Engineer: Which surface does this minibinder cover on its target, a GNAT family acetyltransferase from Paracoccus homiensis?

The target is: MLHLRFPFRRPRPQGLPLLTRLAGRFRLRGLDQADAPAVKAHFLRLSPEARGSRFHGSLSDEAICAYVDRIDWSQTYAFGAFVRGDLRAMSELAAYPTSGAGEVALSVEPQLQGKGLGRTLILLTMLAARRVGMSSLHLFYQAENQSMRSLARNLGAKATRDGGSFDGVISVRGRKD

The 78-residue starting binder is: MARRYELELSPETLRRLANDEKYGLKILEDFLNQNPAFLEEIRRRFRPVINVDDDDDDDDRRPRRRRRRRRRRRRRRR

Here is the predicted structure of the unmutated complex.
Amino acid sequence: MLHLRFPFRRPRPQGLPLLTRLAGRFRLRGLDQADAPAVKAHFLRLSPEARGSRFHGSLSDEAICAYVDRIDWSQTYAFGAFVRGDLRAMSELAAYPTSGAGEVALSVEPQLQGKGLGRTLILLTMLAARRVGMSSLHLFYQAENQSMRSLARNLGAKATRDGGSFDGVISVRGRKD
Amino acid sequence: MARRYELELSPETLRRLANDEKYGLKILEDFLNQNPAFLEEIRRRFRPVINVDDDDDDDDRRPRRRRRRRRRRRRRRR
């Protein structure tokens, strides 16, 4: 059958100013096991602060590689944003076993923060979760992480503090006017 | 994996999507509608077995609604 994904994650040609302008476009798509090398590269490019936000602790490069190598892709769904063929931001969705709820994790490379990628990936993940019958998503973030707190608030999350972190619960049933 | 659509967004569209929720949700819903096989795959995989909470433990009971702080998220890394 036809596949709509354009090239299998091949490196893109480099170089010309016109191509550099086109590199400003973002491509969103679902991720799967074949994207594991791109996921690893994305996590390895995260600053220490961004790693803390994503993993709730400092992970070494080796720990990141081990994490990605252990992803169970049969139980993990993820969306990614690509720039010039490189994965620069992603969300990851995991269902809780019994409650119609799930957990979303988000990582955005520092140079691309503040551009709406995080909100877009979470909205996409919310819509996907809604379509498969979930009712809510949990987003966990540290209390000092002002960017994530603002994002969660702007998404209408109801936040409960848990020590130095927040558990922000986002309804995926759609927003009312 | 089976075919997947890519959604291409200019920086301007991304900013508008971030600032106009109705516009953003429409674009993202259209994207998902073009990927029904992907959604069905997610639905198949994310259909959890429901555990009955308050009784004995038969199989993996679970996560109750009421969470115990003790099993708070620790750092599972996310």

Analyst: A binder strand pairs with the target's strand at Phe26 and Leu28. Three binder helices cover a largely hydrophobic surface, including the target's Thr120 to Val132 helix and the sheet around Tyr77, and a charged tail follows. Every structure and outcome here is computed, and none comes from an experiment.

Engineer: What does the swap R66F do in the tail?

Analyst: It ranks higher and becomes the current lead. Binder Arg66 has no stable partner, whereas phenylalanine rests against target Glu103 and Ala105. The pose shifts, and binder Arg65 gains a hydrogen bond to target Thr76. The flat ring probably helps anchor the tail on the sheet.

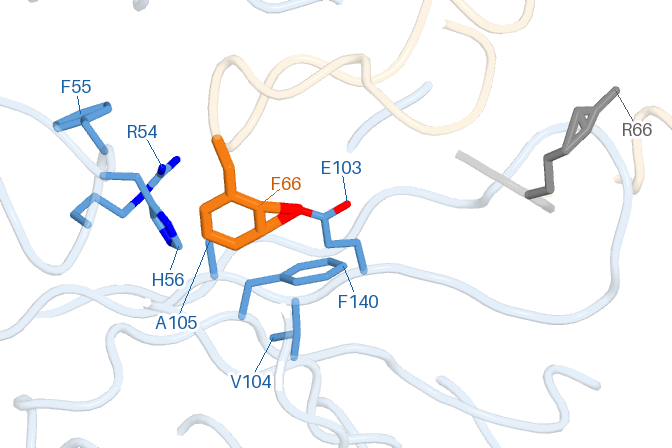
R66F near target Glu103 and Ala105, with the old side chain gray, the new one orange and target residues blue. In every panel, a dashed line is a polar contact in that particular model; a bond that most other predictions lack is treated as absent in the text.

Engineer: And R45W, in helix 3?

Analyst: Predicted binding is weaker, so the swap is dropped. Binder Arg45 hydrogen-bonds to the backbone of target Trp73 and Thr76. Tryptophan lies against target Ser74, Gln75, Ala94 and Ala95 in an altered pose but makes neither bond, and packing alone apparently cannot compensate.

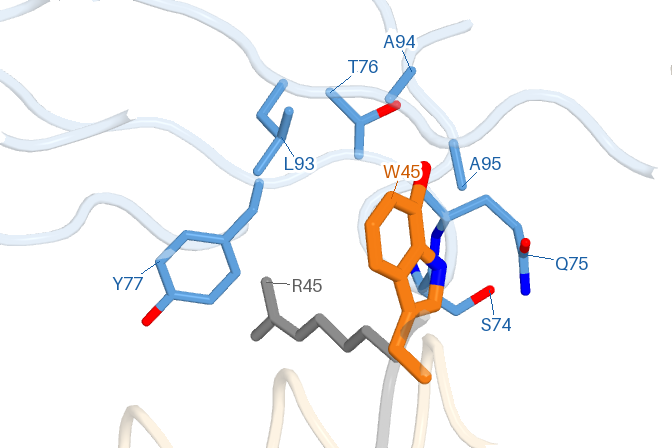
R45W beside target Ser74, Gln75, Thr76 and Ala94.

Engineer: How about A2S near the N-terminus, with L7W and E8S in the strand?

Analyst: This candidate ranks lower. Binder position 2 stays unengaged, and Trp7 preserves the backbone pairing with target Leu28, but Ser8 gives up glutamate's salt bridge to target Arg25. Losing an acid beside this basic strand is a plausible cause, though it is not isolated.

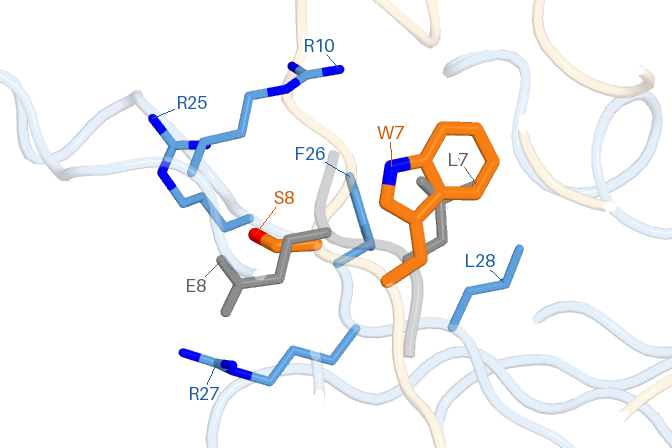
L7W and E8S along target Arg25 to Leu28.

Engineer: What comes of F38W in helix 3, plus R65V and F66Y?

Analyst: Predicted binding is about the same, and the current lead stays. Binder Trp38 contacts target Arg29 and Gly30, leaving Tyr77 and Phe79. Binder Val65 loses the salt bridge to target Glu92 but bonds through its backbone, while Tyr66 meets target His56 and Glu103. The gains and losses may cancel.

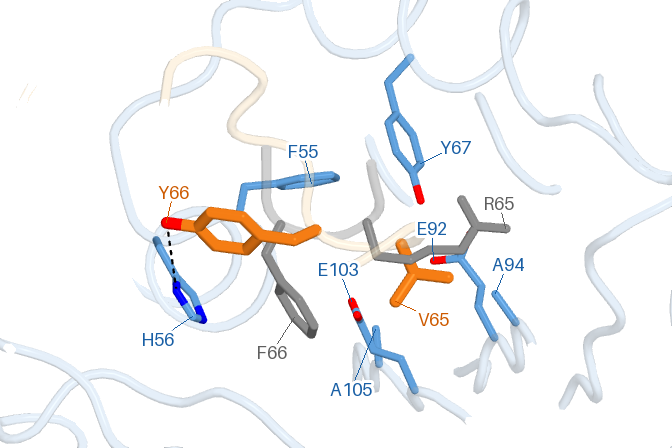
F66Y and R65V among target His56, Glu92 and Glu103.

Engineer: Suppose the tail takes R62Q, R65T and R71K.

Analyst: The ranking hardly moves. Binder positions 62 and 71 have no lasting contacts before or after. Thr65 only grazes target Glu103, giving up arginine's bonds to target Thr76 and Glu92, while binder Arg67 gains target His56 and Phe140. Arginine at 65 therefore seems replaceable.

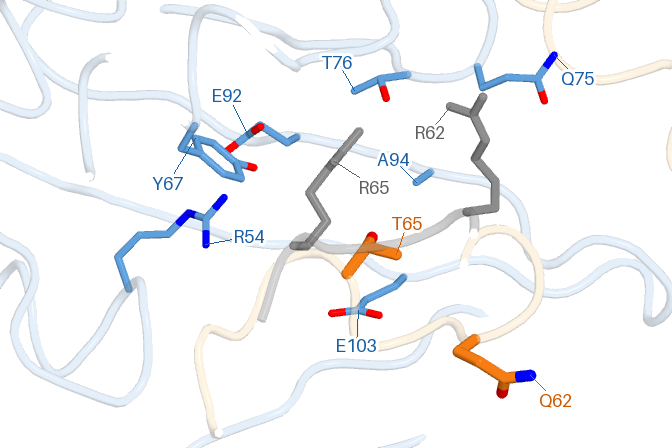
R65T and R62Q with target Thr76, Glu92 and Glu103.

Engineer: What about L28Q and F31S in helix 2, with R45K?

Analyst: Predicted binding is far weaker, and no reliable pose emerges. In the current lead, binder Leu28 sits against target Thr120, Leu123 and Leu124, and binder Phe31 also covers Leu124. Polar replacements probably suit that greasy patch poorly, although lysine may also fail to reproduce binder Arg45's hydrogen bonds.

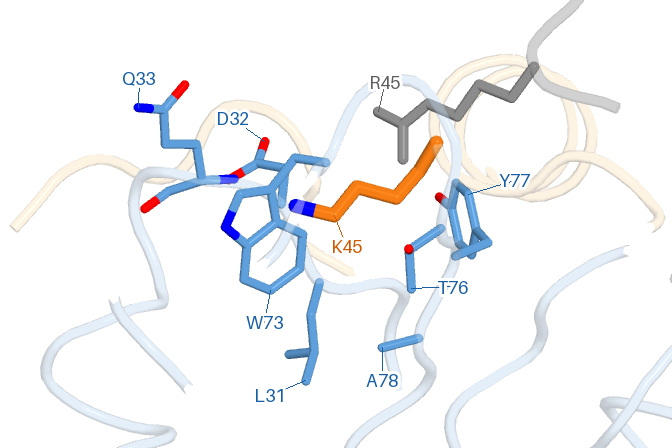
R45K overlaid on the earlier pose, near target Trp73, Thr76 and Tyr77.

Engineer: How does E29P fare, also in helix 2?

Analyst: It is computed to be strongly unfavorable. Binder Glu29 only brushes target Leu127 and Arg131, and proline does contact Leu127. But proline lacks the amide hydrogen a helix relies on, so distortion is likely. The pose moves, and helix 3 loses contacts with target Tyr77 and Val132.

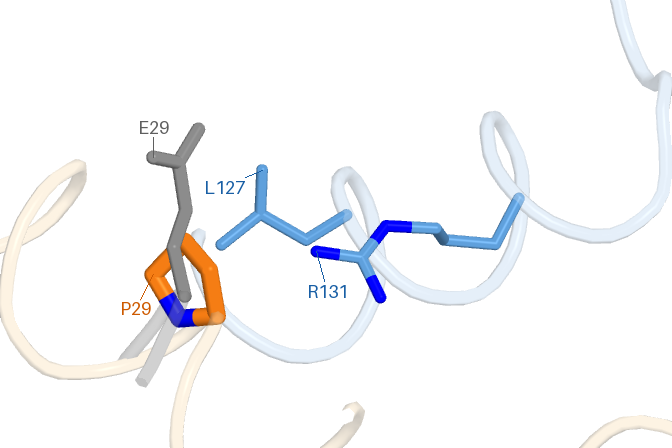
E29P facing target Leu127 and Arg131.

Engineer: And R45N, F46V and R65Y together?

Analyst: They rank lower. In helix 3, binder Phe46 fills a pocket including target Tyr77, Leu93, Ala94, Ala95 and Met134, of which valine reaches only Tyr77. Binder Asn45 loses the bonds to the target backbone, and Tyr65 moves to target Ala94 and Ala95. The shorter side chains at 45 and 46 are both suspects.

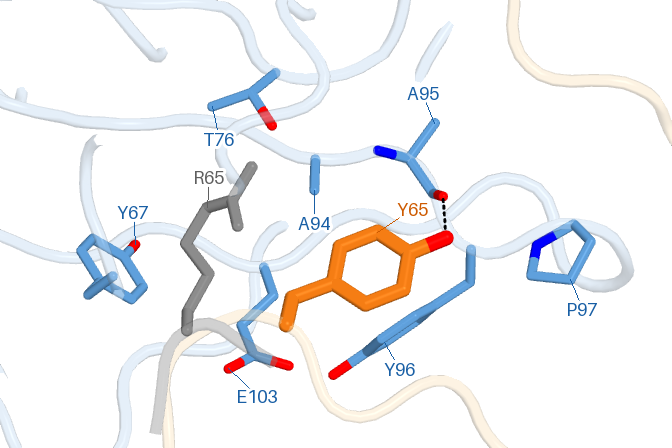
R65Y near target Thr76, Ala94 and Ala95.

Engineer: What happens with L14I in helix 1, L28I and F66I?

Analyst: The combination is computed to be unfavorable. The pose shifts, binder Ile14 loses target Lys115, and binder Ile28 trades target Thr120 for Leu127. Ile66 finds no steady hold where phenylalanine had one. All three remain hydrophobic, which suggests that shape matters, but their effects cannot be separated.

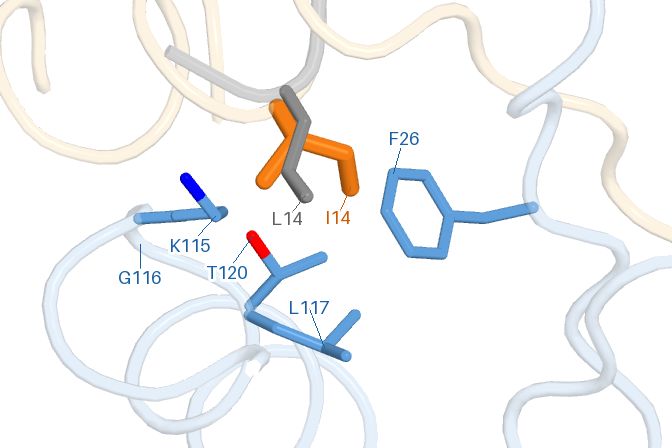
L14I among target Phe26, Lys115, Leu117 and Thr120.

Engineer: What does E29D do?

Analyst: Predicted binding is essentially unchanged. Binder Asp29 forms a salt bridge with target Arg131, which glutamate only skims, without evident benefit. Tolerance of aspartate fits the idea that proline's problem lies in the backbone.

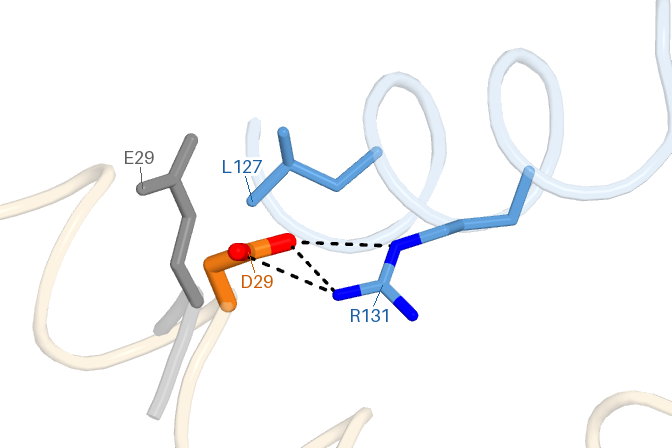
E29D facing target Leu127 and Arg131.

Engineer: How about L7E, with E41D in helix 3 and D54F in the tail?

Analyst: This candidate ranks far lower and cannot be placed with confidence. In the current lead, binder Glu41 scarcely meets target Tyr77 and Asp54 has no steady partner, whereas binder Leu7 pairs and packs with target Leu28. A charge at that hydrophobic contact is the likeliest cause, though the other swaps may contribute.

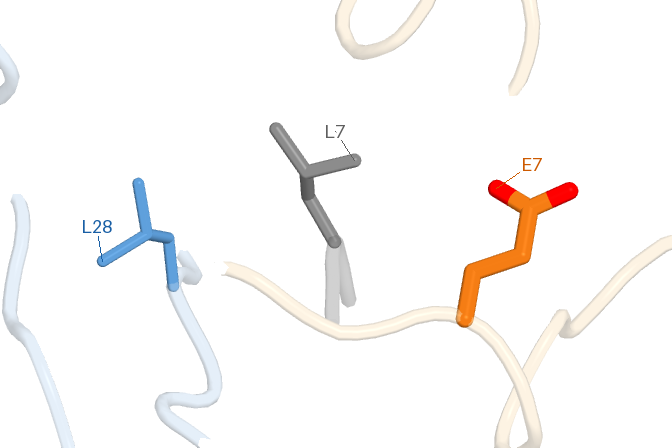
L7E overlaid on the earlier pose, beside target Leu28.

Engineer: And F38V and I42L in helix 3, with R69L in the tail?

Analyst: Predicted binding is stronger, so these swaps join R66F in the current lead. Binder Val38 keeps target Tyr77 but releases Gly30 and Phe79. Binder Leu42 also keeps Tyr77, exchanging target Val132 for Ala128, and position 69 remains unengaged. Nearby, binder Arg45 adds packing against target Trp73, and Phe46 against target Val132. Helix 3 may seat better, but no single swap can take the credit.

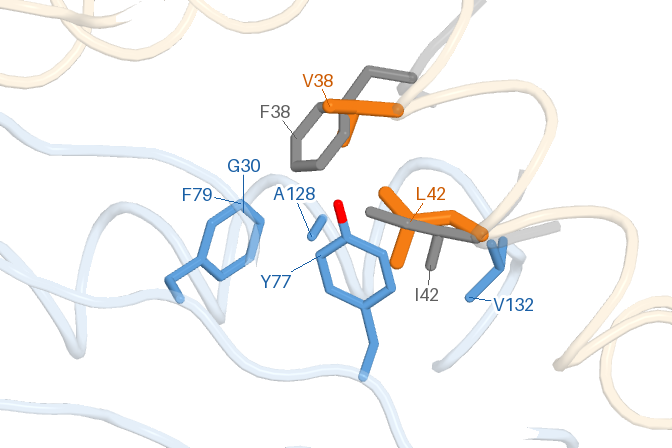
I42L and F38V near target Tyr77, Phe79, Ala128 and Val132.

Engineer: From there, what about P11E and A18R in helix 1, with F46Y?

Analyst: The candidate ranks lower. Binder Glu11 adds a salt bridge to target Lys115, and Arg18, replacing a scarcely engaged alanine, bonds to the backbone of target Gly114. However, binder Tyr46 loses target Gln75, Thr76, Leu93 and Val132. Its hydroxyl may fit that pocket poorly.

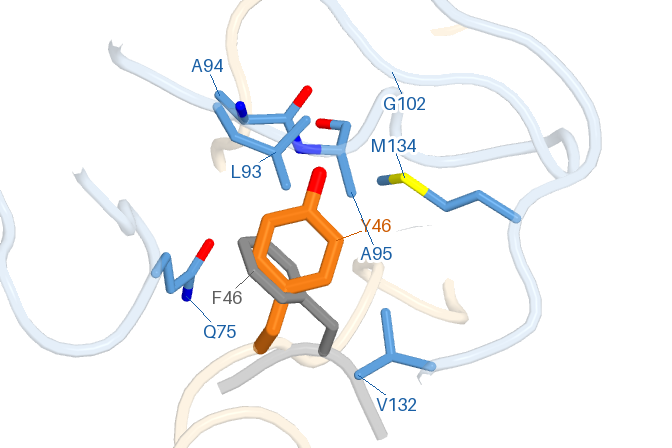
F46Y among target Leu93, Ala94, Val132 and Met134.

Engineer: What follows from E6F just before the strand, N33Q in helix 2, and D54I?

Analyst: They rank about level with the current lead. Binder Phe6 still touches target Arg27 but forfeits salt bridges to Arg27 and Arg29. Binder Gln33 loses the hydrogen bond to target Arg131, while Ile54 picks up target Thr98. Those polar bonds are either dispensable or offset by new packing.

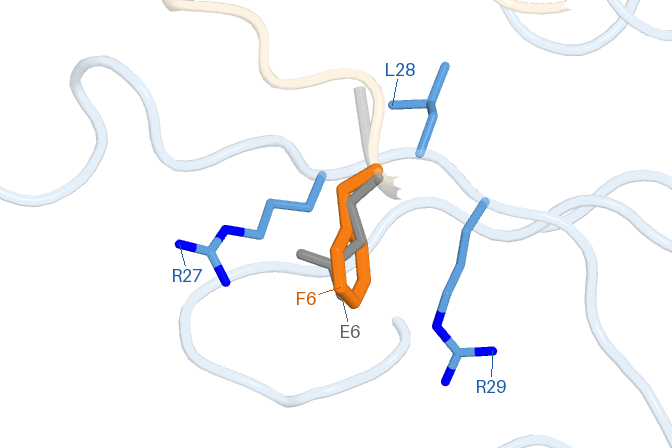
E6F beside target Arg27 and Arg29.

Engineer: And P11E alone?

Analyst: It makes little difference to predicted binding and is not kept. Binder Pro11 touches target Gly24, whereas glutamate contacts target Phe26 and forms a salt bridge with Lys115. This points to A18R, F46Y or their combination with P11E as the source of the earlier decline.

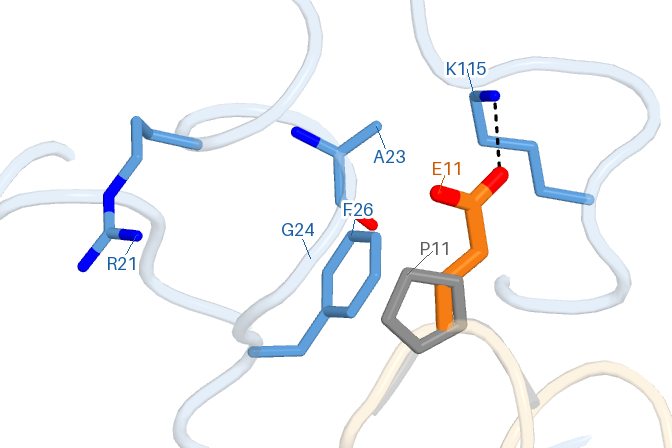
P11E near target Gly24, Phe26 and Lys115.

Engineer: Which design is best overall?

Analyst: The one carrying F38V, I42L, R66F and R69L, which ranks far higher than the start and has a confidently predicted interface. Its sequence is: MARRYELELSPETLRRLANDEKYGLKILEDFLNQNPAVLEELRRRFRPVINVDDDDDDDDRRPRRFRRLRRRRRRRRR

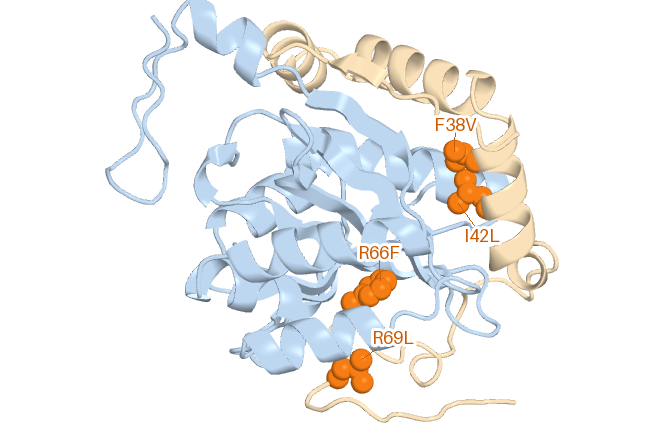
The final complex, with the target pale blue, the binder pale orange and side chains that differ from the start as orange spheres.

Engineer: So what does this target want from a binder?

Analyst: The predictions favor a binder strand paired through Leu7 and Leu9, with acidic Glu8 facing the target's arginines. Binder Leu14, Leu28, Phe31 and Leu32 provide hydrophobic cover for the target helix around Thr120 and Leu124. In helix 3, the preferred set is Val38 and Leu42 against target Tyr77, Arg45 for hydrogen bonds to the target backbone, and Phe46 for the pocket. The tail benefits from an aromatic ring at 66, the only gain traced to a single swap.

They disfavor proline in helix 2 and tryptophan at 45. Combined swaps also argue, less certainly, against polar residues at binder positions 7, 28 and 31, and against shrinking or hydroxylating Phe46. Extra salt bridges from positions 11 and 29 bring no clear predicted gain.